Scientist: The target is a cytosolic protein from Staphylococcus.

Target sequence: MIIDKIETFILNIDHMTSRFARRKLLKLLHEMNLHATIQMEWLKHQHNYLLKIHLPKQALPYLISFLSFHHYRIYQIVPFQLLDAVKPLQQRPHEEHRFELMIDGLDDLFIKDKVIDILNGFQSERVIYSFAKDILKVTTTAEIMSALISTLATRNIDIYHANTAARSFHKMRIS

Starting minibinder: MSVEEKIDILDEIVEEVAKHGGKAFEEFKDEHRELIEELEDDEDREVRTRARRARKYYELFER

The predicted pose of the binder on its target:
């Protein structure tokens, strides 16, 4: 039963500087045909376009999976209140960051083992990870993080938050 | 049906909905709804977890 309140989220999706790409994505999103009324708009932020979308939180993992199956790369998934935390990560795709992904059901050992198996598929990459409750903490590049999000979302792992960890502004890289 | 087969079916249902959106739901909503409801009460915990997940996805499209 989906009767939960509509909340506002920001998705930082790669290659959205083109108006054609933005129109194409909105047309695709209408094909989701969710029960809840979804409102979508583009927000220009720091020379980039962010998807501002209104939907119940429970629909977020589905949205992320749908986008990932259609080959959209996602760098951040945050509630609107955290708009200031959104960075133009696509401008420095090889820069390392500390990321935090919130995954539904991560306290379930079966789900956690599946996530670990996926992470092990990235072992030729610089990926440092740890777990805290429902949070997967990953130190890696934005490029690898977007690939990790896509792999998780298309392998039946429900993500509902993805962001860079809070850190002091005088640290630009994680060593 | 084995635990593994139950999980595979439940994961495939969600994957098709995620891949194709409401179109996939309309094609098999009645076919799989009873199975999902049955497996929510399965003896295996992982099967129950997967069935609840499939149910959540169905609820995104129900009116």
């Amino acid at each position: 039963m989906i009767i939960d309140k509509i909340e506002t989220f920001i998705l930082n999706i790669d290659h959205m500087t083109s108006r054609f790409a933005r129109r194409k994505l909105l047309k695709l999103l209408h094909e989701m045909n969710l029960h809840a009324t979804i409102q979508m708009e583009w927000l220009k932020h720091q020379h980039n376009y962010l998807l501002k979308i209104h939907l119940p939180k429970q629909a977020l993992p589905y949205l992320i999976s749908f986008l990932s199956f259609h080959h959209y790369r996602i760098y951040q998934i945050v509630p609107f209140q955290l708009l200031d935390a959104v960075k133009p990560l696509q401008q420095r795709p090889h820069e390392e960051h500390r990321f935090e992904l919130m995954i539904d059901g991560l306290d379930d050992l079966f789900i956690k083992d599946k996530v670990i198996d996926i992470l092990n598929g990235f072992q030729s990459e610089r990926v440092i990870y740890s777990f805290a409750k429902d949070i997967l903490k990953v130190t890696t590049t934005a490029e690898i993080m977007s690939a990790l999000i896509s792999t998780l979302a298309t392998r039946n792992i429900d993500i509902y938050h993805a962001n860079t960890a809070a850190r002091s502004f005088h640290k630009m890289r994680i060593s | 049906m084995s635990v593994e087969e139950k999980i595979d079916i439940l994961d495939e249902i969600v994957e098709e909905v995620a891949k194709h959106g409401g179109k996939a739901f309309e094609e098999f909503k009645d076919e799989h709804r009873e199975l999902i409801e049955e497996l929510e009460d399965d003896e295996d915990r992982e099967v129950r977890t997967r069935a609840r997940r499939a149910r959540k996805y169905y609820e995104l499209f129900e009116r």

All structures and binding changes here are computed predictions, not experimental observations.

What does D11→S do? The binder's D11, in helix 1, rests against the target's N156 and makes a backbone hydrogen bond to it.

Colleague: It gives a poorer predicted binder, so D11 stays. The variant cannot be placed reliably on the target, which leaves the reason unclear.

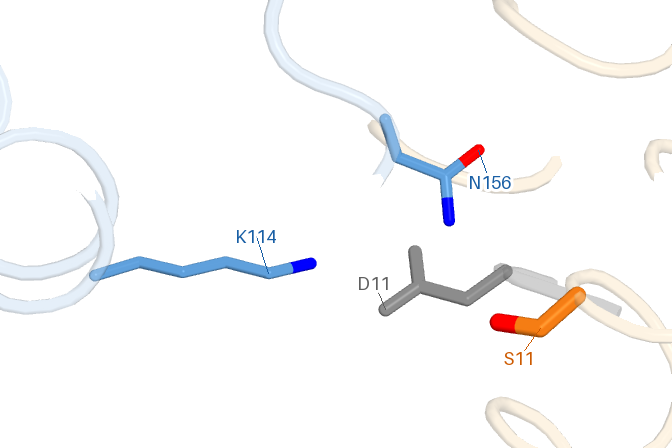
D11→S beside target K114 and N156, with the old side chain gray, the new one orange and target residues blue. These views use one predicted model apiece and draw its polar contacts as dashes; the text goes by what most predictions agree on, which may be fewer bonds.

Scientist: And T49→F, in helix 3? The threonine only grazes the target's D108.

Colleague: That is a better predicted binder and becomes the best design so far. The ring lies against target F110, I111, K114 and N156, probably covering a hydrophobic patch that threonine cannot reach. Binder E46 also gains a salt bridge to target K114, although binder D11 loses its contacts.

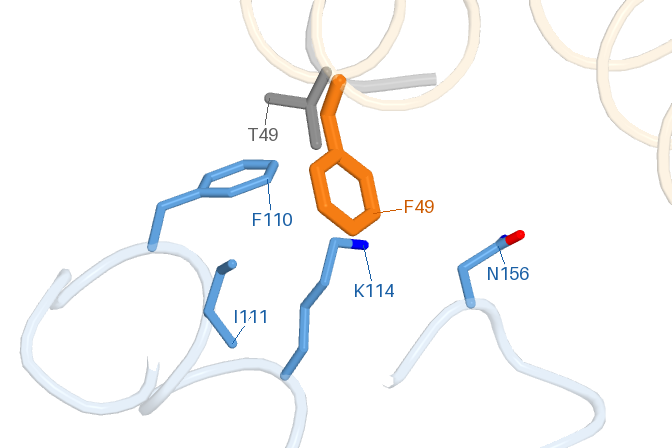
T49→F with target F110, I111, K114 and N156, the old binder overlaid on the new pose.

Scientist: The binder's G21 sits in a loop, just brushing target M32, Y62 and F66. What about G21→Y?

Colleague: The result is a poorer predicted binder. Tyrosine reaches target L28, E31, M32, F66 and H70 and hydrogen-bonds to E31. However, binder V17 and K19 lose their backbone hydrogen bonds to target Y62 and H70, so accommodating the ring may cost more than it contributes.

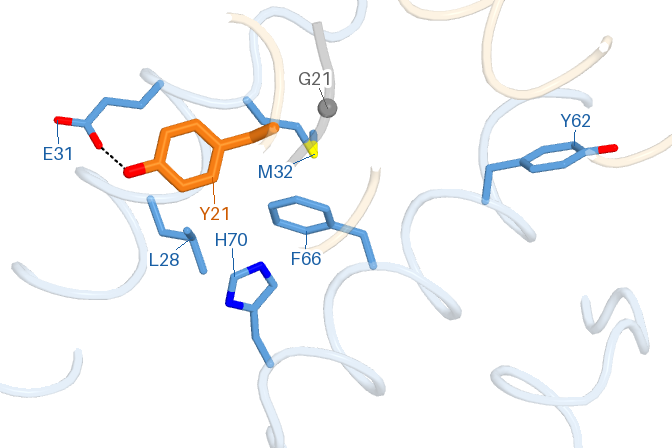
G21→Y among target L28, E31, M32, Y62, F66 and H70.

Scientist: How does R53→Q fare? This helix 3 arginine leans on and hydrogen-bonds to target N156, and forms a salt bridge with target D158.

Colleague: It makes a much better predicted binder and is carried forward with T49→F. Glutamine stays against N156 and hydrogen-bonds to D158, while binder L60 picks up target Q58. A shorter, neutral polar side chain may simply fit here more comfortably.

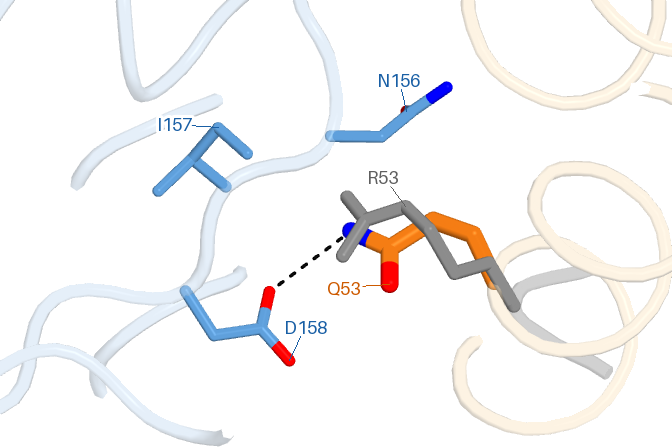
R53→Q next to target N156, I157 and D158.

Scientist: At the end of helix 3, F61 nestles against target N33, L34 and Y62. What happens with F61→R?

Colleague: That variant is a far poorer predicted binder. Arginine hydrogen-bonds to target Y62 and to the backbone of target M32. It still lies against Y62, but leaves N33 and L34. The polar bonds apparently cannot replace the ring's packing.

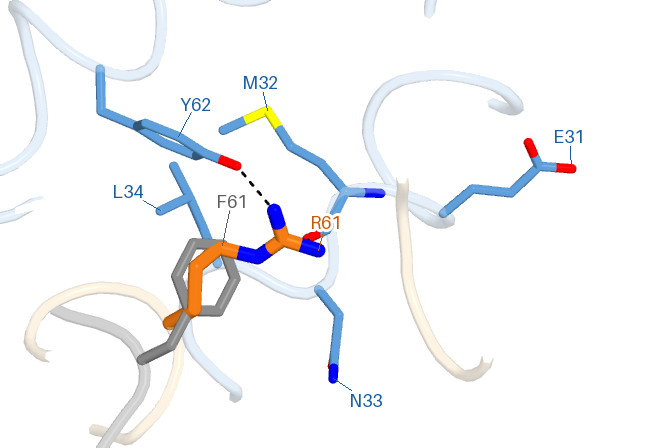
F61→R with target M32, N33, L34 and Y62.

Scientist: And R63→P? In the best design so far, this last binder residue has no lasting contact with the target.

Colleague: It yields a much poorer predicted binder. Proline makes no lasting contact either, but the binder shifts, and its E15 and K19 come off target F69. Proline's restricted backbone might disturb the end of the helix; local contacts don't explain it.

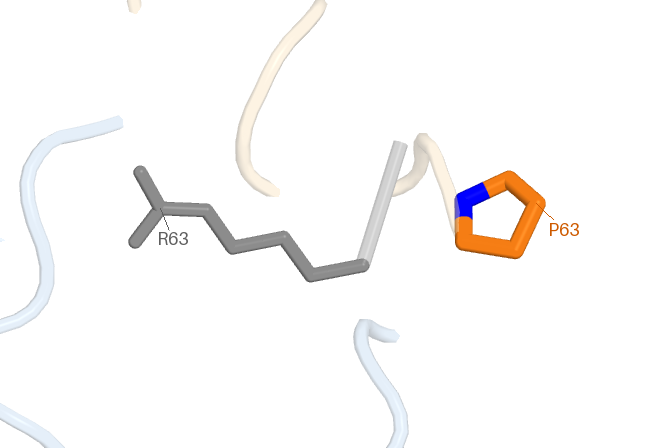
R63→P, the old binder overlaid on the new pose, with no target residue near enough to draw.

Scientist: What about Y57→F? The tyrosine, in helix 3, lies against target Y62 and hydrogen-bonds to target S65.

Colleague: This is a poorer predicted binder. The ring now meets target S65, F66 and F69, and the binder moves, again taking its E15 and K19 off F69. The hydroxyl may help keep the ring, and with it the binder, in position.

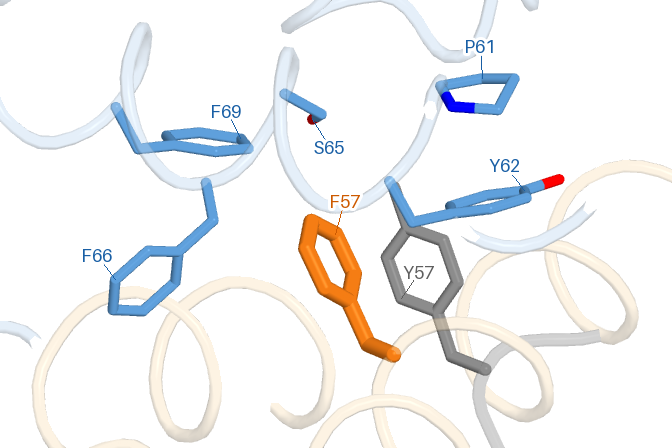
Y57→F amid target Y62, S65, F66 and F69.

Scientist: Back at the binder's terminal arginine, which has no steady partner, what does R63→K do?

Colleague: Predicted binding is essentially unchanged, and R63 stays. Lysine just skims target H35. Unlike proline, it preserves both positive charge and backbone freedom, either of which could explain the tolerance.

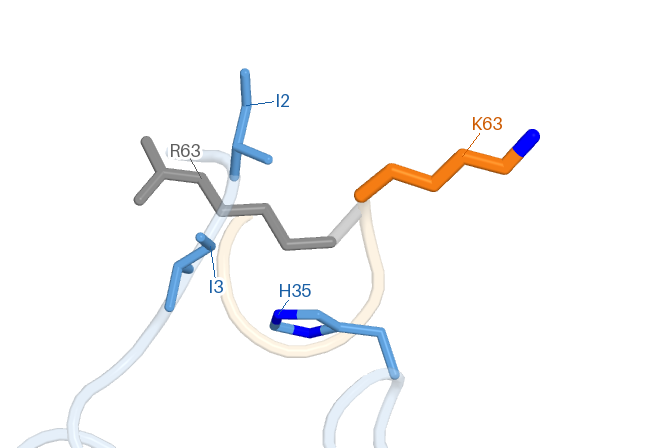
R63→K near target I2, I3 and H35.

Scientist: And Y57→F/R63→P together? That replaces the tyrosine touching target Y62 and S65, plus the free terminal arginine.

Colleague: The pair is a poorer predicted binder than the best design so far, though the drop is smaller than with R63→P alone. F57 touches target Y62, S65, F66 and F69, P63 stays unengaged, and the binder shifts again. The penalties don't add up, perhaps because both mutations cause a similar displacement.

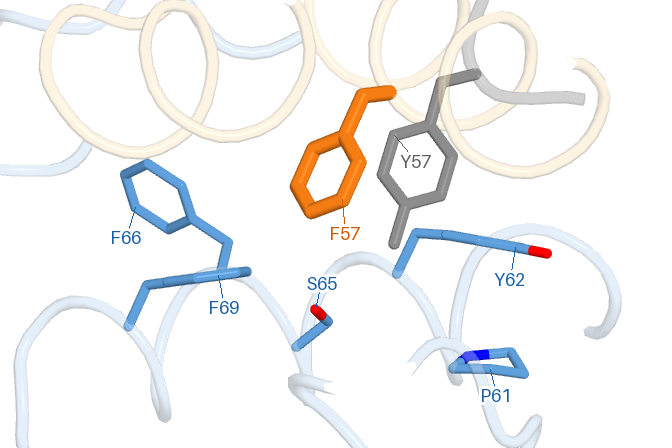
Y57→F in the double variant, with target Y62, S65, F66 and F69.

Scientist: In helix 3, E46 rests on target F110 and pairs with the charge of target K114. How does E46→W turn out?

Colleague: It comes out a far poorer predicted binder. Tryptophan contacts target L109 and F110, but the salt bridge is gone, and binder F49 loses target K114 and N156. The glutamate's charge probably helps organize this patch.

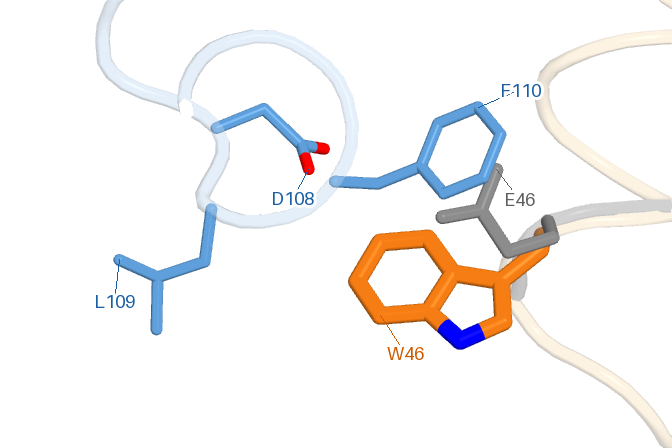
E46→W with target D108, L109 and F110, the old binder overlaid on the new pose.

Scientist: What does F61→L do in place of the ring that meets target N33, L34 and Y62?

Colleague: Leucine makes a much poorer predicted binder. It keeps L34 and Y62 but misses N33, and binder K56 loses its salt bridge to target D104. Taken with the arginine result, this suggests the site needs the ring's size and flat shape, beyond hydrophobicity alone.

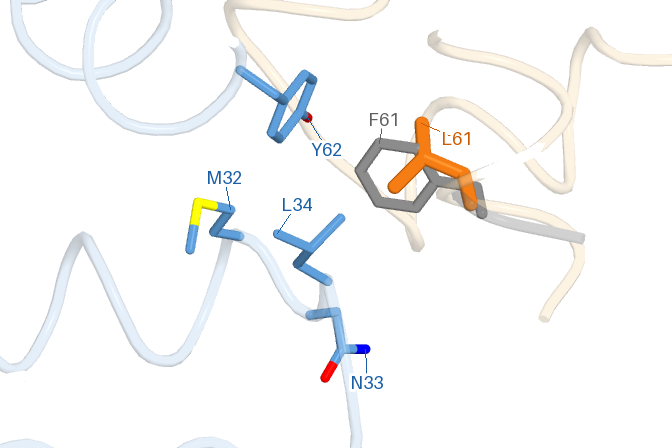
F61→L beside target M32, N33, L34 and Y62.

Scientist: How about E34→D/Y57→F? Binder E34, in helix 2, has no consistent partner on the target, and binder Y57 touches target Y62 and S65.

Colleague: The two give a poorer predicted binder. D34 stays unengaged, while F57 settles onto target S65, F66 and F69 and the binder shifts. This resembles Y57→F alone, so that mutation is the likely cause.

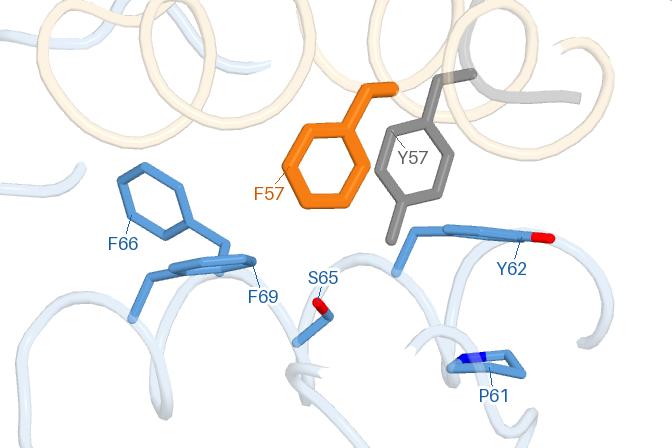
Y57→F in the E34→D/Y57→F variant, with target Y62, S65, F66 and F69.

Scientist: And G22→N? This glycine starts helix 2 and shares a backbone-to-backbone hydrogen bond with target M32.

Colleague: The variant is a far poorer predicted binder. That bond survives and asparagine adds contact with target N33, but binder K56 and L60 lose target D104 and Q58, respectively. Such a close backbone approach may suit glycine's small size and flexibility.

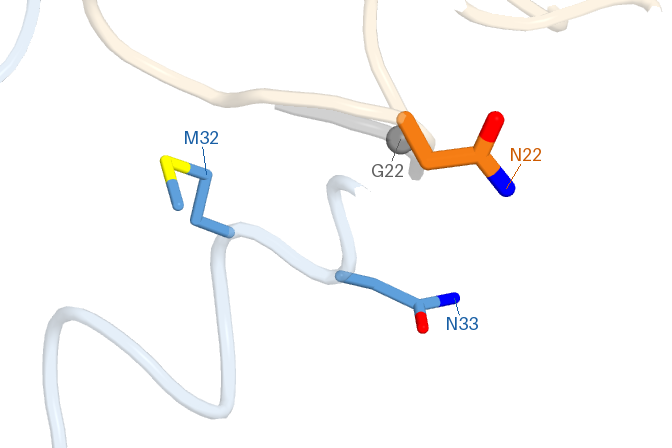
G22→N alongside target M32 and N33.

Scientist: What about V14→I/H32→Y? Binder V14, in helix 1, only brushes target N156, and binder H32, in helix 2, has no persistent target contact.

Colleague: Together they give a better predicted binder, and both join the best design so far. I14 still only brushes N156, and Y32 stays off the interface. Binder G21 gains a backbone hydrogen bond to target Y62, while other contacts go, including binder Q53's bond to target D158. Altered packing within the binder could be responsible, but neither mutation can be credited alone.

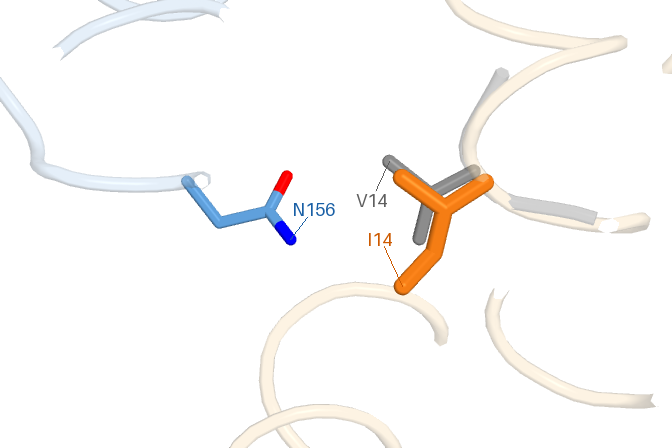
V14→I near target N156.

Scientist: On this new background, binder Y57 touches only target Y62. What does Y57→F do now?

Colleague: Here it produces a much poorer predicted binder. The ring still meets Y62, but the binder moves, and its V17 and G21 lose their backbone hydrogen bonds to that residue. With no bond to target S65 to lose this time, that bond alone cannot explain the preference for tyrosine.

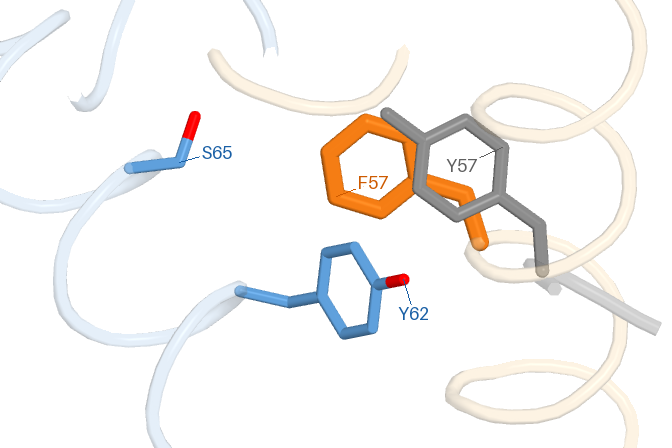
Y57→F on the V14→I/H32→Y background, with target Y62 and S65.

Scientist: What about D41→E/Y57→F? Binder D41, in helix 2, has no regular target partner, and Y57 lies against target Y62.

Colleague: That combination is a far poorer predicted binder. E41 remains off the interface, F57 moves to target S65, F66 and F69, and the binder shifts. Losing the tyrosine probably accounts for it, since Y57→F alone fares similarly on this background.

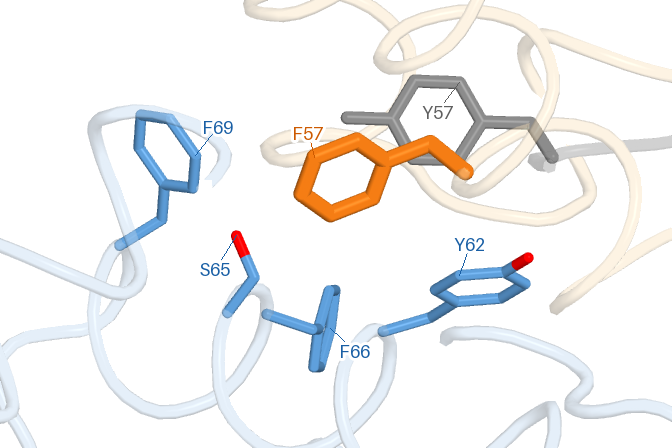
Y57→F with target Y62, S65, F66 and F69, the old binder overlaid on the new pose.

Scientist: And E46→Q/E59→F, both in helix 3? E46 engages target F110 and K114, and E59 rests on target M1.

Colleague: They make a much poorer predicted binder. No reliable placement emerges to explain it, and neither mutation can be singled out.

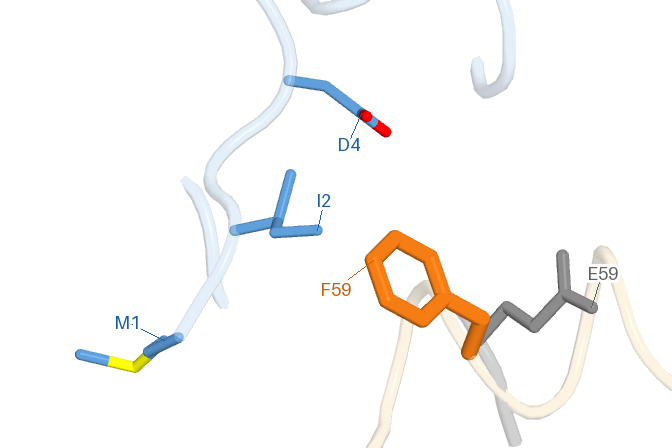
E59→F near target M1, I2 and D4.

Scientist: What does E46→I do at that contact with target F110 and K114?

Colleague: It too is a far poorer predicted binder. Isoleucine keeps F110 but cannot form the salt bridge, and binder F49 loses K114. As with tryptophan, the missing charge seems to matter.

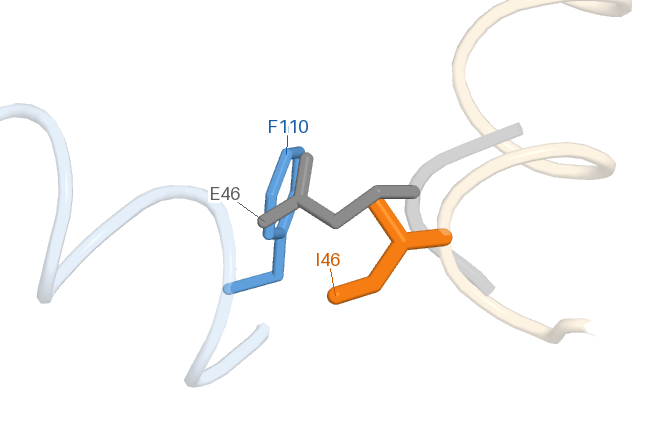
E46→I beside target F110, the old binder overlaid on the new pose.

Scientist: Which design is best overall?

Colleague: The one carrying V14→I/H32→Y/T49→F/R53→Q, a much better predicted binder than the start: MSVEEKIDILDEIIEEVAKHGGKAFEEFKDEYRELIEELEDDEDREVRFRARQARKYYELFER

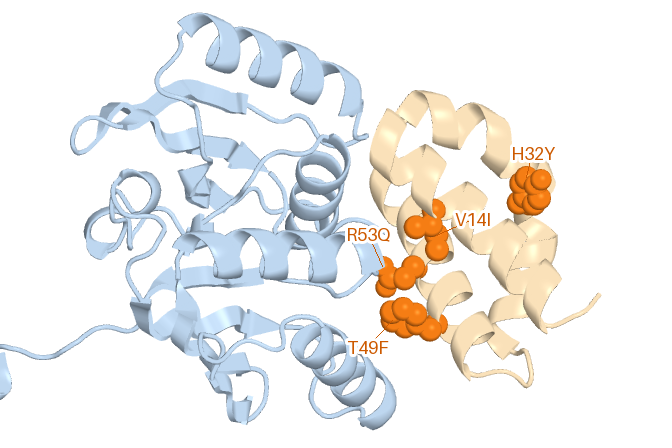
The final complex, target pale blue and binder pale orange, with changed side chains as orange spheres.

Scientist: What does this target want from a binder?

Colleague: The predictions favor an interface carried by binder helix 3: glutamate at 46 facing target K114, phenylalanine at 49 against target F110 and I111, glutamine at 53 beside target N156, and tyrosine at 57 and phenylalanine at 61 around target Y62. They also favor glycines at binder 21 and 22, and I14 with Y32 as a pair. They argue against serine at 11, proline at 63, removing the charge at 46, and giving up the hydroxyl at 57 or the ring at 61.